Tuning a minibinder against a bacterial flavodoxin

The target is a flavodoxin from the Terrabacteria group: MKVAIVYYSQHHGNTKKVLDAIKELGDVKLINVDECEKADLKAYDLIGFASGTYAGKFSEKIIEFAGNNLPSNKGVFLINTYGLIRAGTKELEKMIKDKSCRLLGIYGCKGYVTFGPLKLIGGLAKGHPDENDLKGAREFFQEILHMNRGA

The starting design is a 70-residue minibinder with three helices: SLERMREFMEMAERSLDRAAAINPDSDDGIALLLRRIADLKARYGEEDPELARFLDGLANDYRTGNAEPD

Folding the sequences together gives this model.
């Protein structure tokens, strides 16, 4: 089974930390949208999209990349990190449905943020993603692999 | 004050986590946060201008897309 995860991760690297933990489980291709405007996602059986949260949404870079590159008839999963508010998934869910893909699951966990006035109180979610968050991400990914095999 | 700011963020975090656990398909978290900001400002904003400015800054970041960069 070939797996790609398309991601956008900046600042504290919260999302990348989660993906690095997942990559320990197997052969997973991590595709950074900042380094790649286009990818042949047809080559993969299972496709993930991952980012932090931007005004209650996934990164616009991830949404745009998915709109331009998501092939038809694939298993898809989503990974989100957030300081306070989880990202809404409606835009990505619509794209997934329109391409006859299966949304296999969504994983989210806390990540350390220091934007704006939060600097005054030392940020939110300091220490996250923590080891329990990374364990949860690994368990989620193992379940996604199982679901995509149809077993 | 810093204590009130921290207390608000802790309460908001718990409230948003509970809302997400009850209805994980909802993506109204920003609206919920903005409502709680308005409530706290109505109660304490005149007597605690530092808290009011903190809350205004937080609300502005969520409205303008500057909140929660990864």
């Amino acid at each position: 089974m070939k797996v790609a995860i398309v991601y956008y991760s900046q600042h504290h690297g919260n999302t990348k930390k989660v993906l690095d933990a997942i990559k320990e489980l197997g052969d997973v291709k991590l595709i950074n949208v900042d380094e790649c405007e286009k990818a042949d996602l047809k080559a993969y059986d299972l496709i993930g999209f991952a980012s932090g949260t931007y005004a209650g949404k996934f990164s616009e870079k991830i949404i745009e990349f998915a709109g331009n590159n998501l092939p038809s008839n694939k298993g898809v999963f989503l990974i989100n990190t957030y300081g306070l508010i989880r990202a809404g998934t409606k835009e990505l869910e619509k794209m997934i449905k329109d391409k006859s893909c299966r949304l296999l699951g969504i994983y989210g966990c806390k990540g350390y943020v220091t934007f704006g006035p939060l600097k005054l109180i030392g940020g939110l979610a300091k220490g996250h993603p923590d080891e329990n968050d990374l364990k949860g991400a690994r368990e989620f990914f193992q379940e996604i692999l199982h679901m995509n095999r149809g077993a | 004050s810093l204590e009130r700011m921290r207390e608000f963020m802790e309460m908001a975090e718990r409230s948003l986590d509970r809302a997400a656990a009850i209805n994980p398909d909802s993506d109204d978290g920003i609206a919920l946060l903005l409502r709680r900001i308005a409530d706290l400002k109505a109660r304490y904003g005149e007597e605690d201008p530092e808290l009011a400015r903190f809350l205004d800054g937080l609300a502005n970041d969520y409205r303008t897309g500057n909140a929660e960069p990864d």

On the target, Leu84, Ile85 and a stretch from Phe115 to Leu124 form a hydrophobic surface for the binder's helices, flanked by Lys90 and Lys110. The binder's C-terminal tail reaches the target's polar Ser9 to Thr15 segment and the neighboring loop around Tyr54. All structures and binding effects here are computed estimates that only experiments could confirm.

The first variant, L33D/D70N, is far less likely to bind than the start, by the model. Binder Leu33, in helix 2, originally rests against target Leu84 and Ile85, while the terminal Asp70 hydrogen-bonds to target Ser9, Thr15 and the nearby backbone. The variant cannot be placed reliably on the target. Burying a charge at position 33 and removing one at position 70 are both plausible causes.

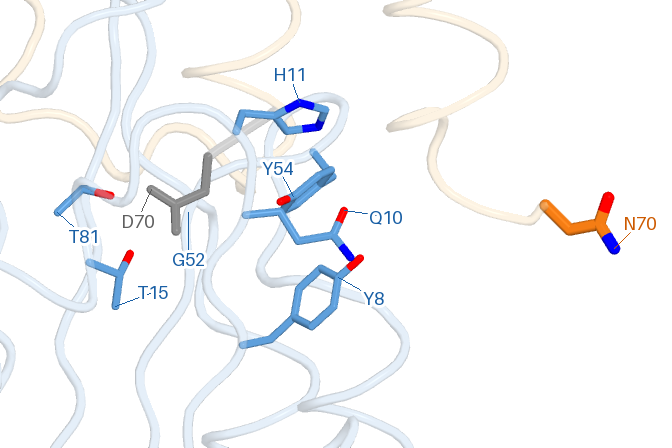
D70N is laid onto the earlier design's pose, with the old side chain gray, the new one orange and target residues, including Gln10, His11 and Thr15, blue. Each close-up shows one of several predicted models, with close polar atoms joined by dashes; the text counts only contacts that most of the models share.

With D61E/E68M, predicted binding is essentially unchanged. In helix 3, Glu61 keeps the aspartate's contact with target Phe115 and also reaches Gly116. In the tail, Met68 settles against target Tyr54, which the glutamate only grazed. Binder Phe54 gains target Ile121, but Asp70 loses its hydrogen bond to the target's Gln10 backbone. These shifts may cancel, and the starting design stays.

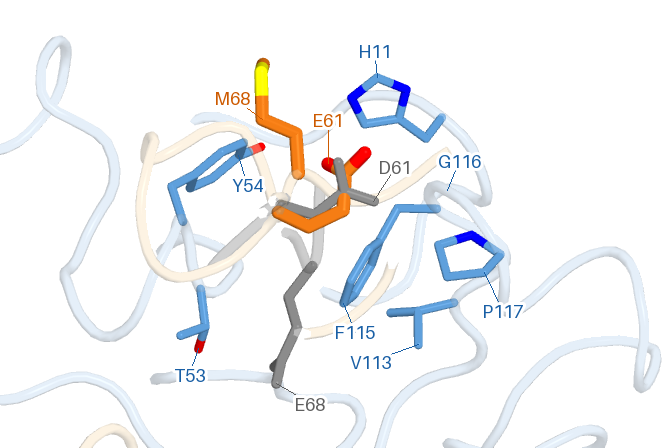
E68M and D61E are shown with target Tyr54, Phe115 and Gly116.

F54L/G57S/A67F/P69T is strongly disfavored by the calculation. In helix 3, Phe54 lies against target Pro117, with Gly57 just within reach, while the tail's Ala67 and Pro69 meet target Phe115 and Tyr54, respectively. No dependable complex emerges for the variant. Shrinking one side chain and enlarging others may spoil the fit, but no single substitution can be blamed.

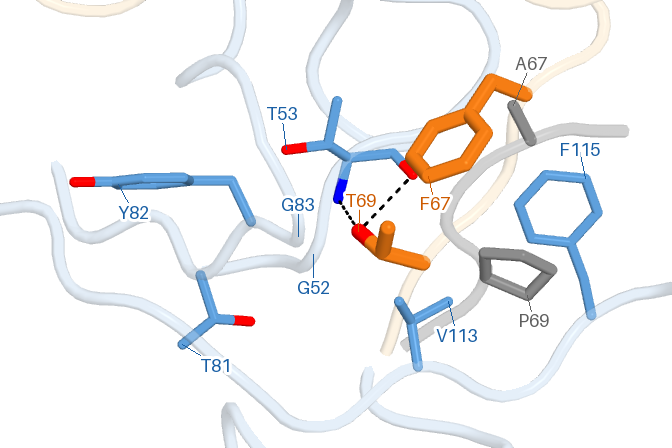
P69T and A67F appear among target Thr53, Tyr82, Val113 and Phe115.

L16I/P69A comes out ahead in the prediction and becomes the best design so far. In helix 1, Ile16 covers target Leu84 and Ile85 as the leucine did. Where Pro69 leaned on target Tyr54, Ala69 touches target Thr53 and Val113 and forms a backbone-to-backbone hydrogen bond with Thr53. Binder Ile30 also gains target Ile85, though Met9 leaves target Leu84. Alanine supplies the amide hydrogen and flexibility that proline lacks, a plausible benefit, although Ile16 may share the credit.

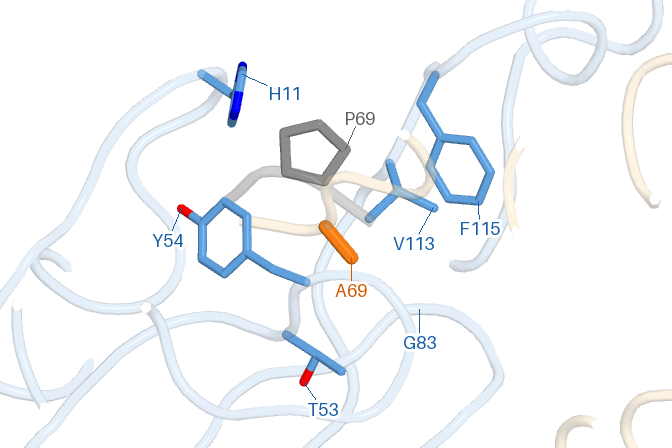
P69A is shown beside target Thr53, Tyr54 and Val113.

A69L, made on this new background, leaves predicted binding about the same and is not kept. Leu69 retains the backbone bond to target Thr53, but its side chain meets target His11 and Tyr54 instead of Thr53 and Val113. Binder Glu68 shifts from target His11 toward Gly83, and binder Ala67 loses a backbone bond to target Ala55. The backbone at position 69 may matter more than side-chain size.

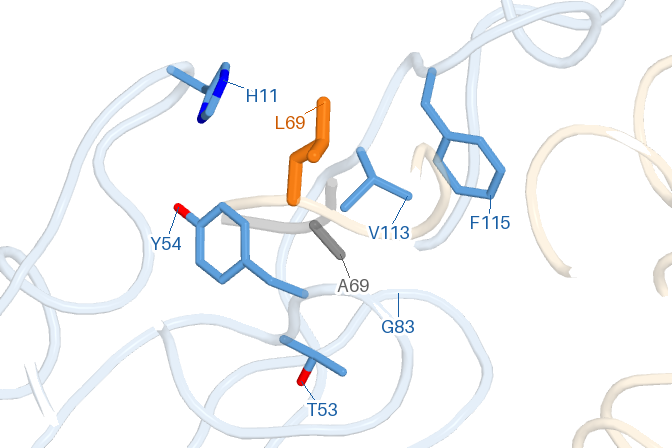
A69L is drawn with target His11, Thr53 and Tyr54.

For I16N/G65A/E68V/D70E, predicted binding is sharply reduced. The model finds no convincing arrangement, so only the old contacts offer clues. Asn16 puts a polar group where isoleucine covered target Leu84 and Ile85, and Val68 cannot make the glutamate's hydrogen bond to target His11. Ala65 stiffens the tail near target Ala55, while Glu70 keeps the charge but may overreach the aspartate's niche.

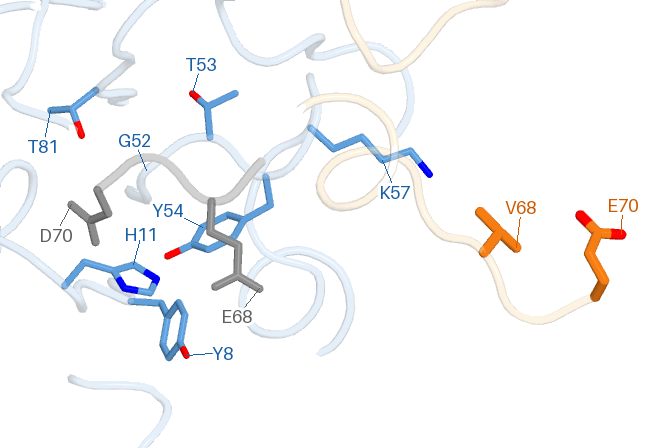
D70E and E68V are laid onto the earlier design's pose near target His11, Gly52 and Tyr54.

L58A/D61E/E68R/D70Y comes out far behind in the prediction. Binder Leu58, in helix 3, sits against target Phe115 and Leu118, a space alanine would fill poorly. Arg68 and Tyr70 replace acids that hydrogen-bond to the target's polar segment. The new contacts are too uncertain to read, but D61E was tolerated in an earlier variant, so suspicion falls mainly on the other three substitutions.

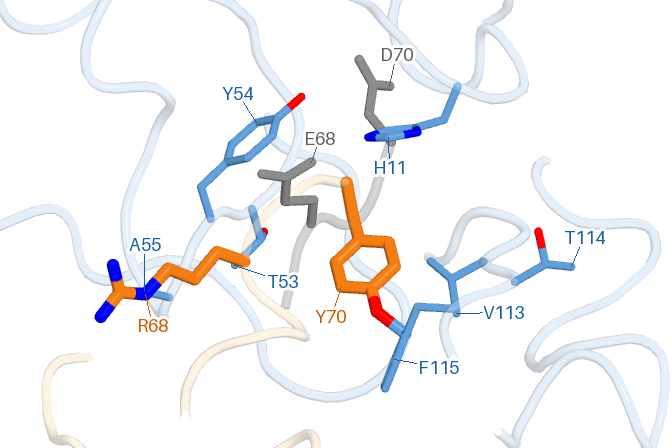
D70Y and E68R are shown with target His11, Thr53, Tyr54 and Phe115.

The calculation disfavors E10R/I16L/A21E/A69P. Helix 1 positions 10 and 21 have no lasting target contact before or after, and Leu16 has the same partners as isoleucine. Pro69 gains a backbone hydrogen bond to target Asn14 but gives up the one to Thr53. This fits the idea that the Thr53 bond helps, although positions 16 and 69 have again changed together.

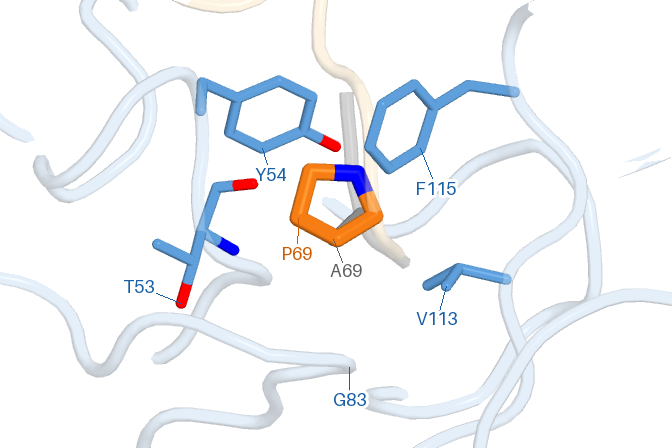
A69P appears next to target Thr53, Tyr54 and Val113.

A12F/D17P is much less likely to bind, by the model. Both positions lie in helix 1. Phe12 only brushes target Leu84, as alanine did, while Pro17 loses the aspartate's salt bridge to target Lys110. Binder Met9 also loses target Leu118, and binder Ile30 and Tyr62 leave target Ile85. Proline interrupts helical hydrogen bonding, so a distorted helix could explain these scattered losses.

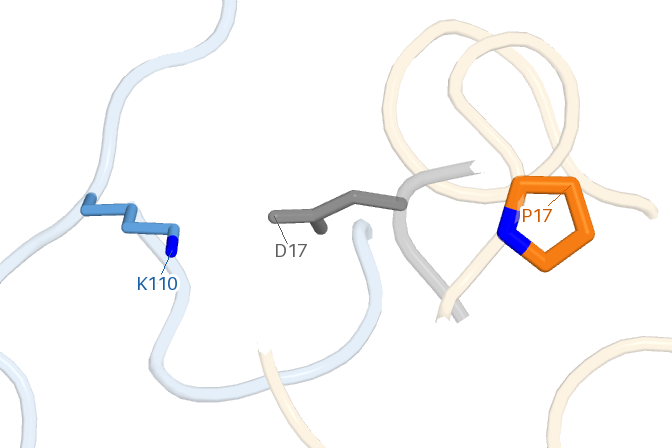
D17P is shown with target Lys110.

E13A/I16P/I30M/L58F greatly reduces predicted binding. Ala13 removes a helix 1 acid that pairs with target Lys110, and Pro16 puts a helix breaker opposite target Leu84 and Ile85. Met30 replaces a helix 2 contact with target Ala55 and Ile85, while Phe58 adds bulk beside target Phe115 and Leu118. Without a trustworthy structure, helix 1 is a reasonable but unproven suspect.

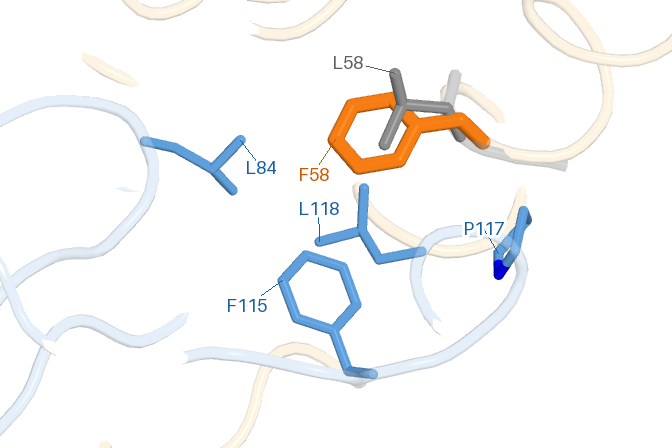
L58F is drawn among target Leu84, Phe115, Pro117 and Leu118.

G29L is favored by the calculation and joins L16I/P69A in the best design so far. Gly29, in helix 2, hardly reaches target Ile85, whereas leucine lies against it. Binder Asp25 also gains a salt bridge to target Lys90, although Ala69 loses target Val113. Here the gain belongs to one substitution, probably because leucine covers more hydrophobic surface and supports a helix better than glycine.

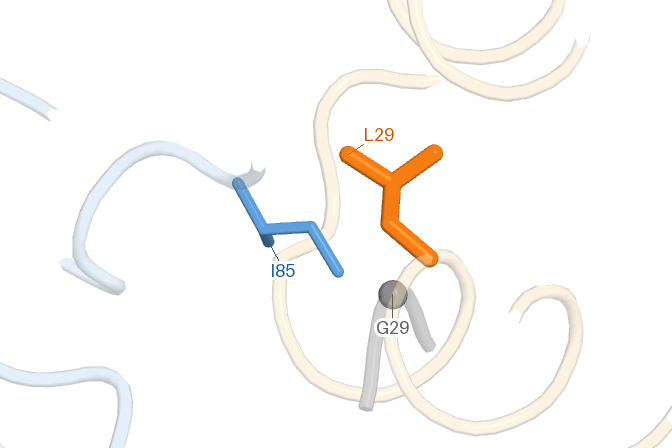
G29L is shown beside target Ile85.

D17A/E68D falls behind in the prediction. Ala17 gives up the salt bridge to target Lys110. Meanwhile Asp68 replaces a loosely engaged glutamate and hydrogen-bonds to the target backbone at Thr53, Gly83, Leu84 and Ile85. The lost salt bridge may outweigh these gains, or stripping water from the aspartate may offset them. A richer set of contacts need not make a better design.

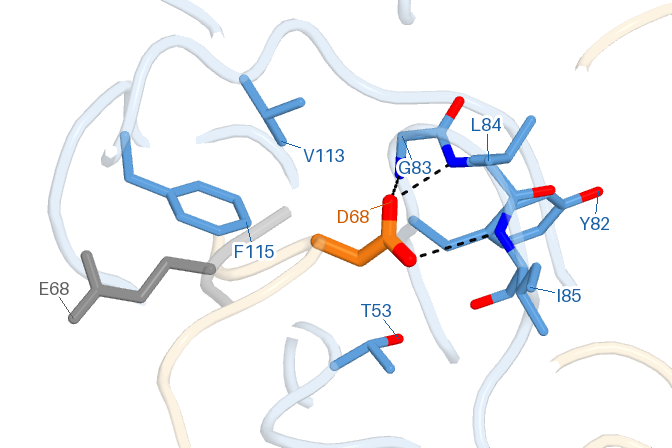
E68D is shown with the old binder laid onto the new pose, near target Thr53, Gly83, Leu84 and Ile85.

With D25N/L29A/A69S/D70S, predicted binding drops steeply. Asn25, in the loop before helix 2, loses the salt bridge to target Lys90, and Ala29 offers target Ile85 a smaller side chain. Ser69 no longer bonds to the target's Thr53 backbone. Ser70 merely touches target Thr81, with the aspartate's whole hydrogen-bond network gone. Any of these losses could contribute.

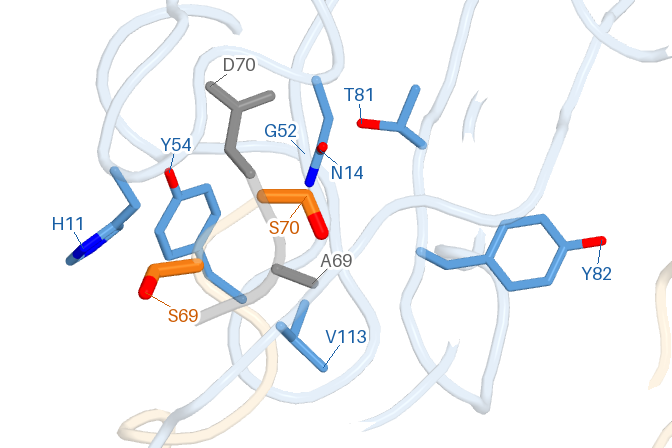
D70S and A69S appear with target His11, Asn14, Gly52 and Thr81.

R6K/A20Q/Y62F/E68S is less likely to bind, by the model. In helix 1, Lys6 keeps the arginine's contact with target Ile121, and Gln20 adds hydrogen bonds to the target backbone at Leu84 and Arg86. Ser68 bonds to target His11. However, Phe62 in helix 3 keeps target Phe115 while losing Ile85, which binder Leu33 also releases. Poorer coverage of Ile85 may cost more than the new polar contacts return.

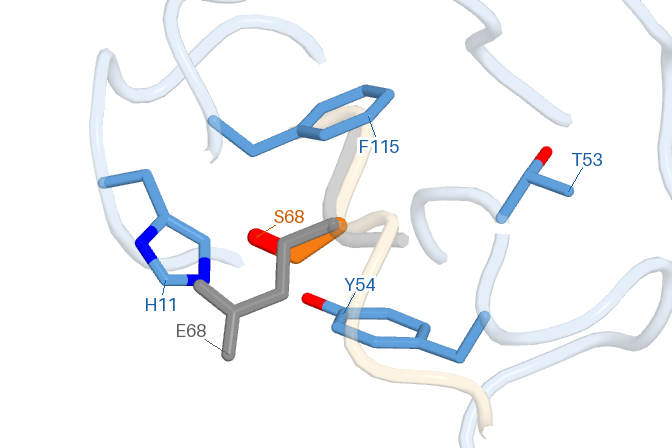
E68S is drawn with target His11, Thr53, Tyr54 and Phe115.

Predicted binding is reduced for A12F/D17G/D27N/L33I. The hydrophobic contacts change little: Phe12 only skims target Leu84, and Ile33 meets target Leu84 and Ile85 as leucine did. The clearer changes are electrostatic, since Gly17 loses the salt bridge to target Lys110 and Asn27, in helix 2, loses the one to target Lys90. These losses are a likely cause, and glycine may also loosen helix 1.

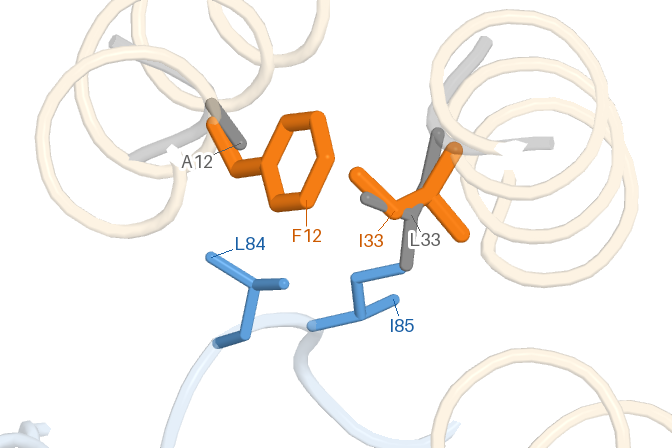
L33I and A12F are shown with target Leu84 and Ile85.

L2Y comes out roughly level in the prediction and is not carried forward. At the start of helix 1, leucine touches target Leu120, whereas tyrosine touches target Ile121. Trading one hydrophobic neighbor for another at the rim of the interface appears to make little difference.

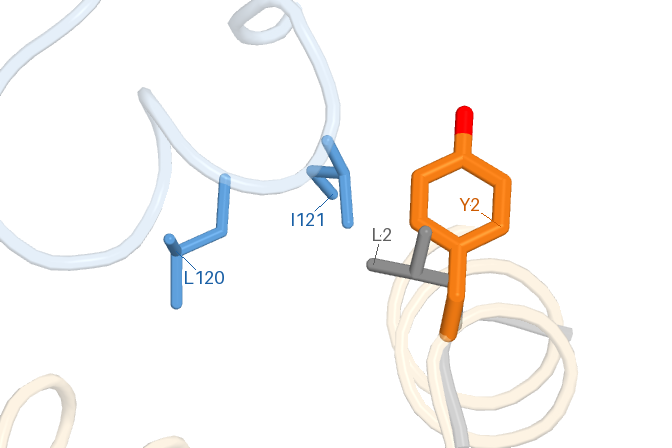
L2Y appears beside target Leu120 and Ile121.

E13H is disfavored by the calculation. His13 preserves the glutamate's contact with target Leu84 and still reaches target Lys110, but a hydrogen bond replaces the salt bridge. Because the substitution stands alone, it suggests that negative charge matters here and that a mostly neutral polar partner is an incomplete replacement.

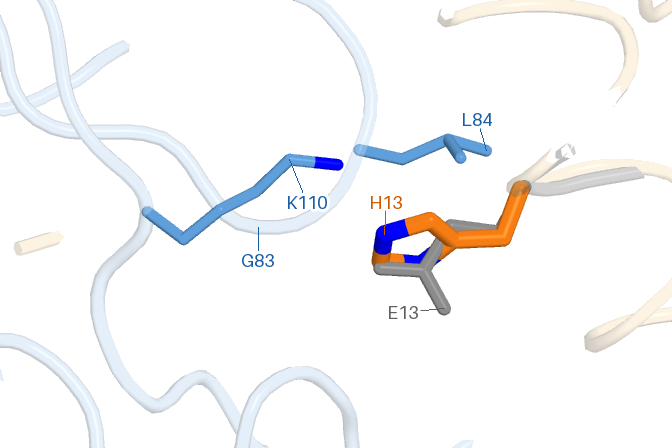
E13H is shown with target Gly83, Leu84 and Lys110.

With L2Y/P24A/R36L/N66E, predicted binding is improved, and all four substitutions are kept. Tyr2 again trades target Leu120 for Ile121. In the loop after helix 1, Pro24 scarcely reached target Arg86, but the backbones of binder Ala24 and Ala20 now hydrogen-bond to it. Position 36, in helix 2, still has no stable target contact, and Glu66 in the tail only grazes target Phe115. Since L2Y alone was neutral, a loop better fitted to Arg86 is an attractive explanation, though no variant isolates P24A.

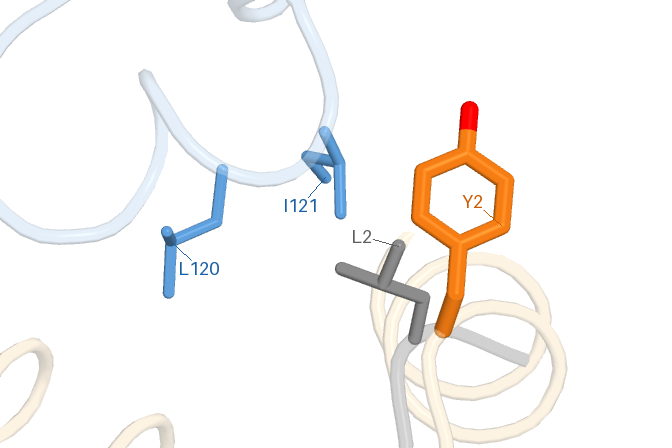
L2Y is drawn in this variant with target Leu120 and Ile121.

The best design overall carries L2Y/L16I/P24A/G29L/R36L/N66E/P69A. It comes out far ahead of the start in the prediction, with a confidently modelled interface. Its sequence is: SYERMREFMEMAERSIDRAAAINADSDDLIALLLRLIADLKARYGEEDPELARFLDGLANDYRTGEAEAD

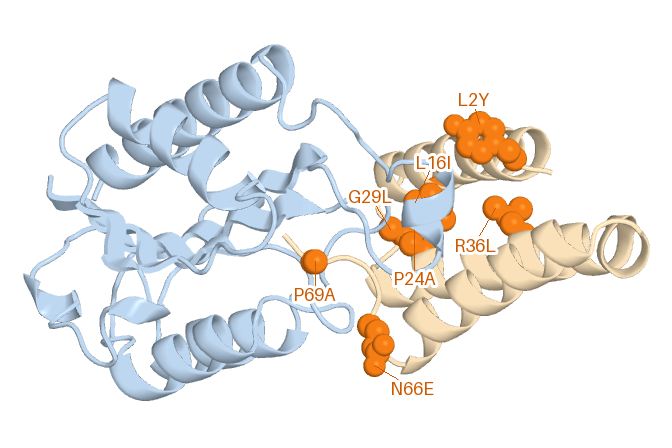
The whole final complex shows the target in pale blue and the binder in pale orange, with side chains that differ from the start as orange spheres.

Against this flavodoxin, the predictions favor broad hydrophobic coverage. Binder positions 16, 29, 30 and 33 suit aliphatic side chains around target Leu84 and Ile85, supported by binder Tyr62, and leucine at 29 is the clearest individual gain. Binder Met5, Met9, Phe54 and Leu58 supply nonpolar surface for the target's Phe115 to Leu124 stretch. At the edges, the predictions favor acids at binder positions 13 and 17 for target Lys110 and, less certainly, around positions 25 and 27 for target Lys90.

The predictions also favor loops that can offer their backbone: alanine at binder position 24 near target Arg86, and alanine or leucine at 69 beside target Thr53. Binder Asp70 appears to anchor the tail in the target's polar segment, as every variant replacing it falls far behind, though always with other substitutions present. The changes to avoid, by the model, are prolines within helix 1, polar groups facing the hydrophobic patch, and new hydrogen bonds that come at the expense of existing salt bridges or coverage of target Ile85.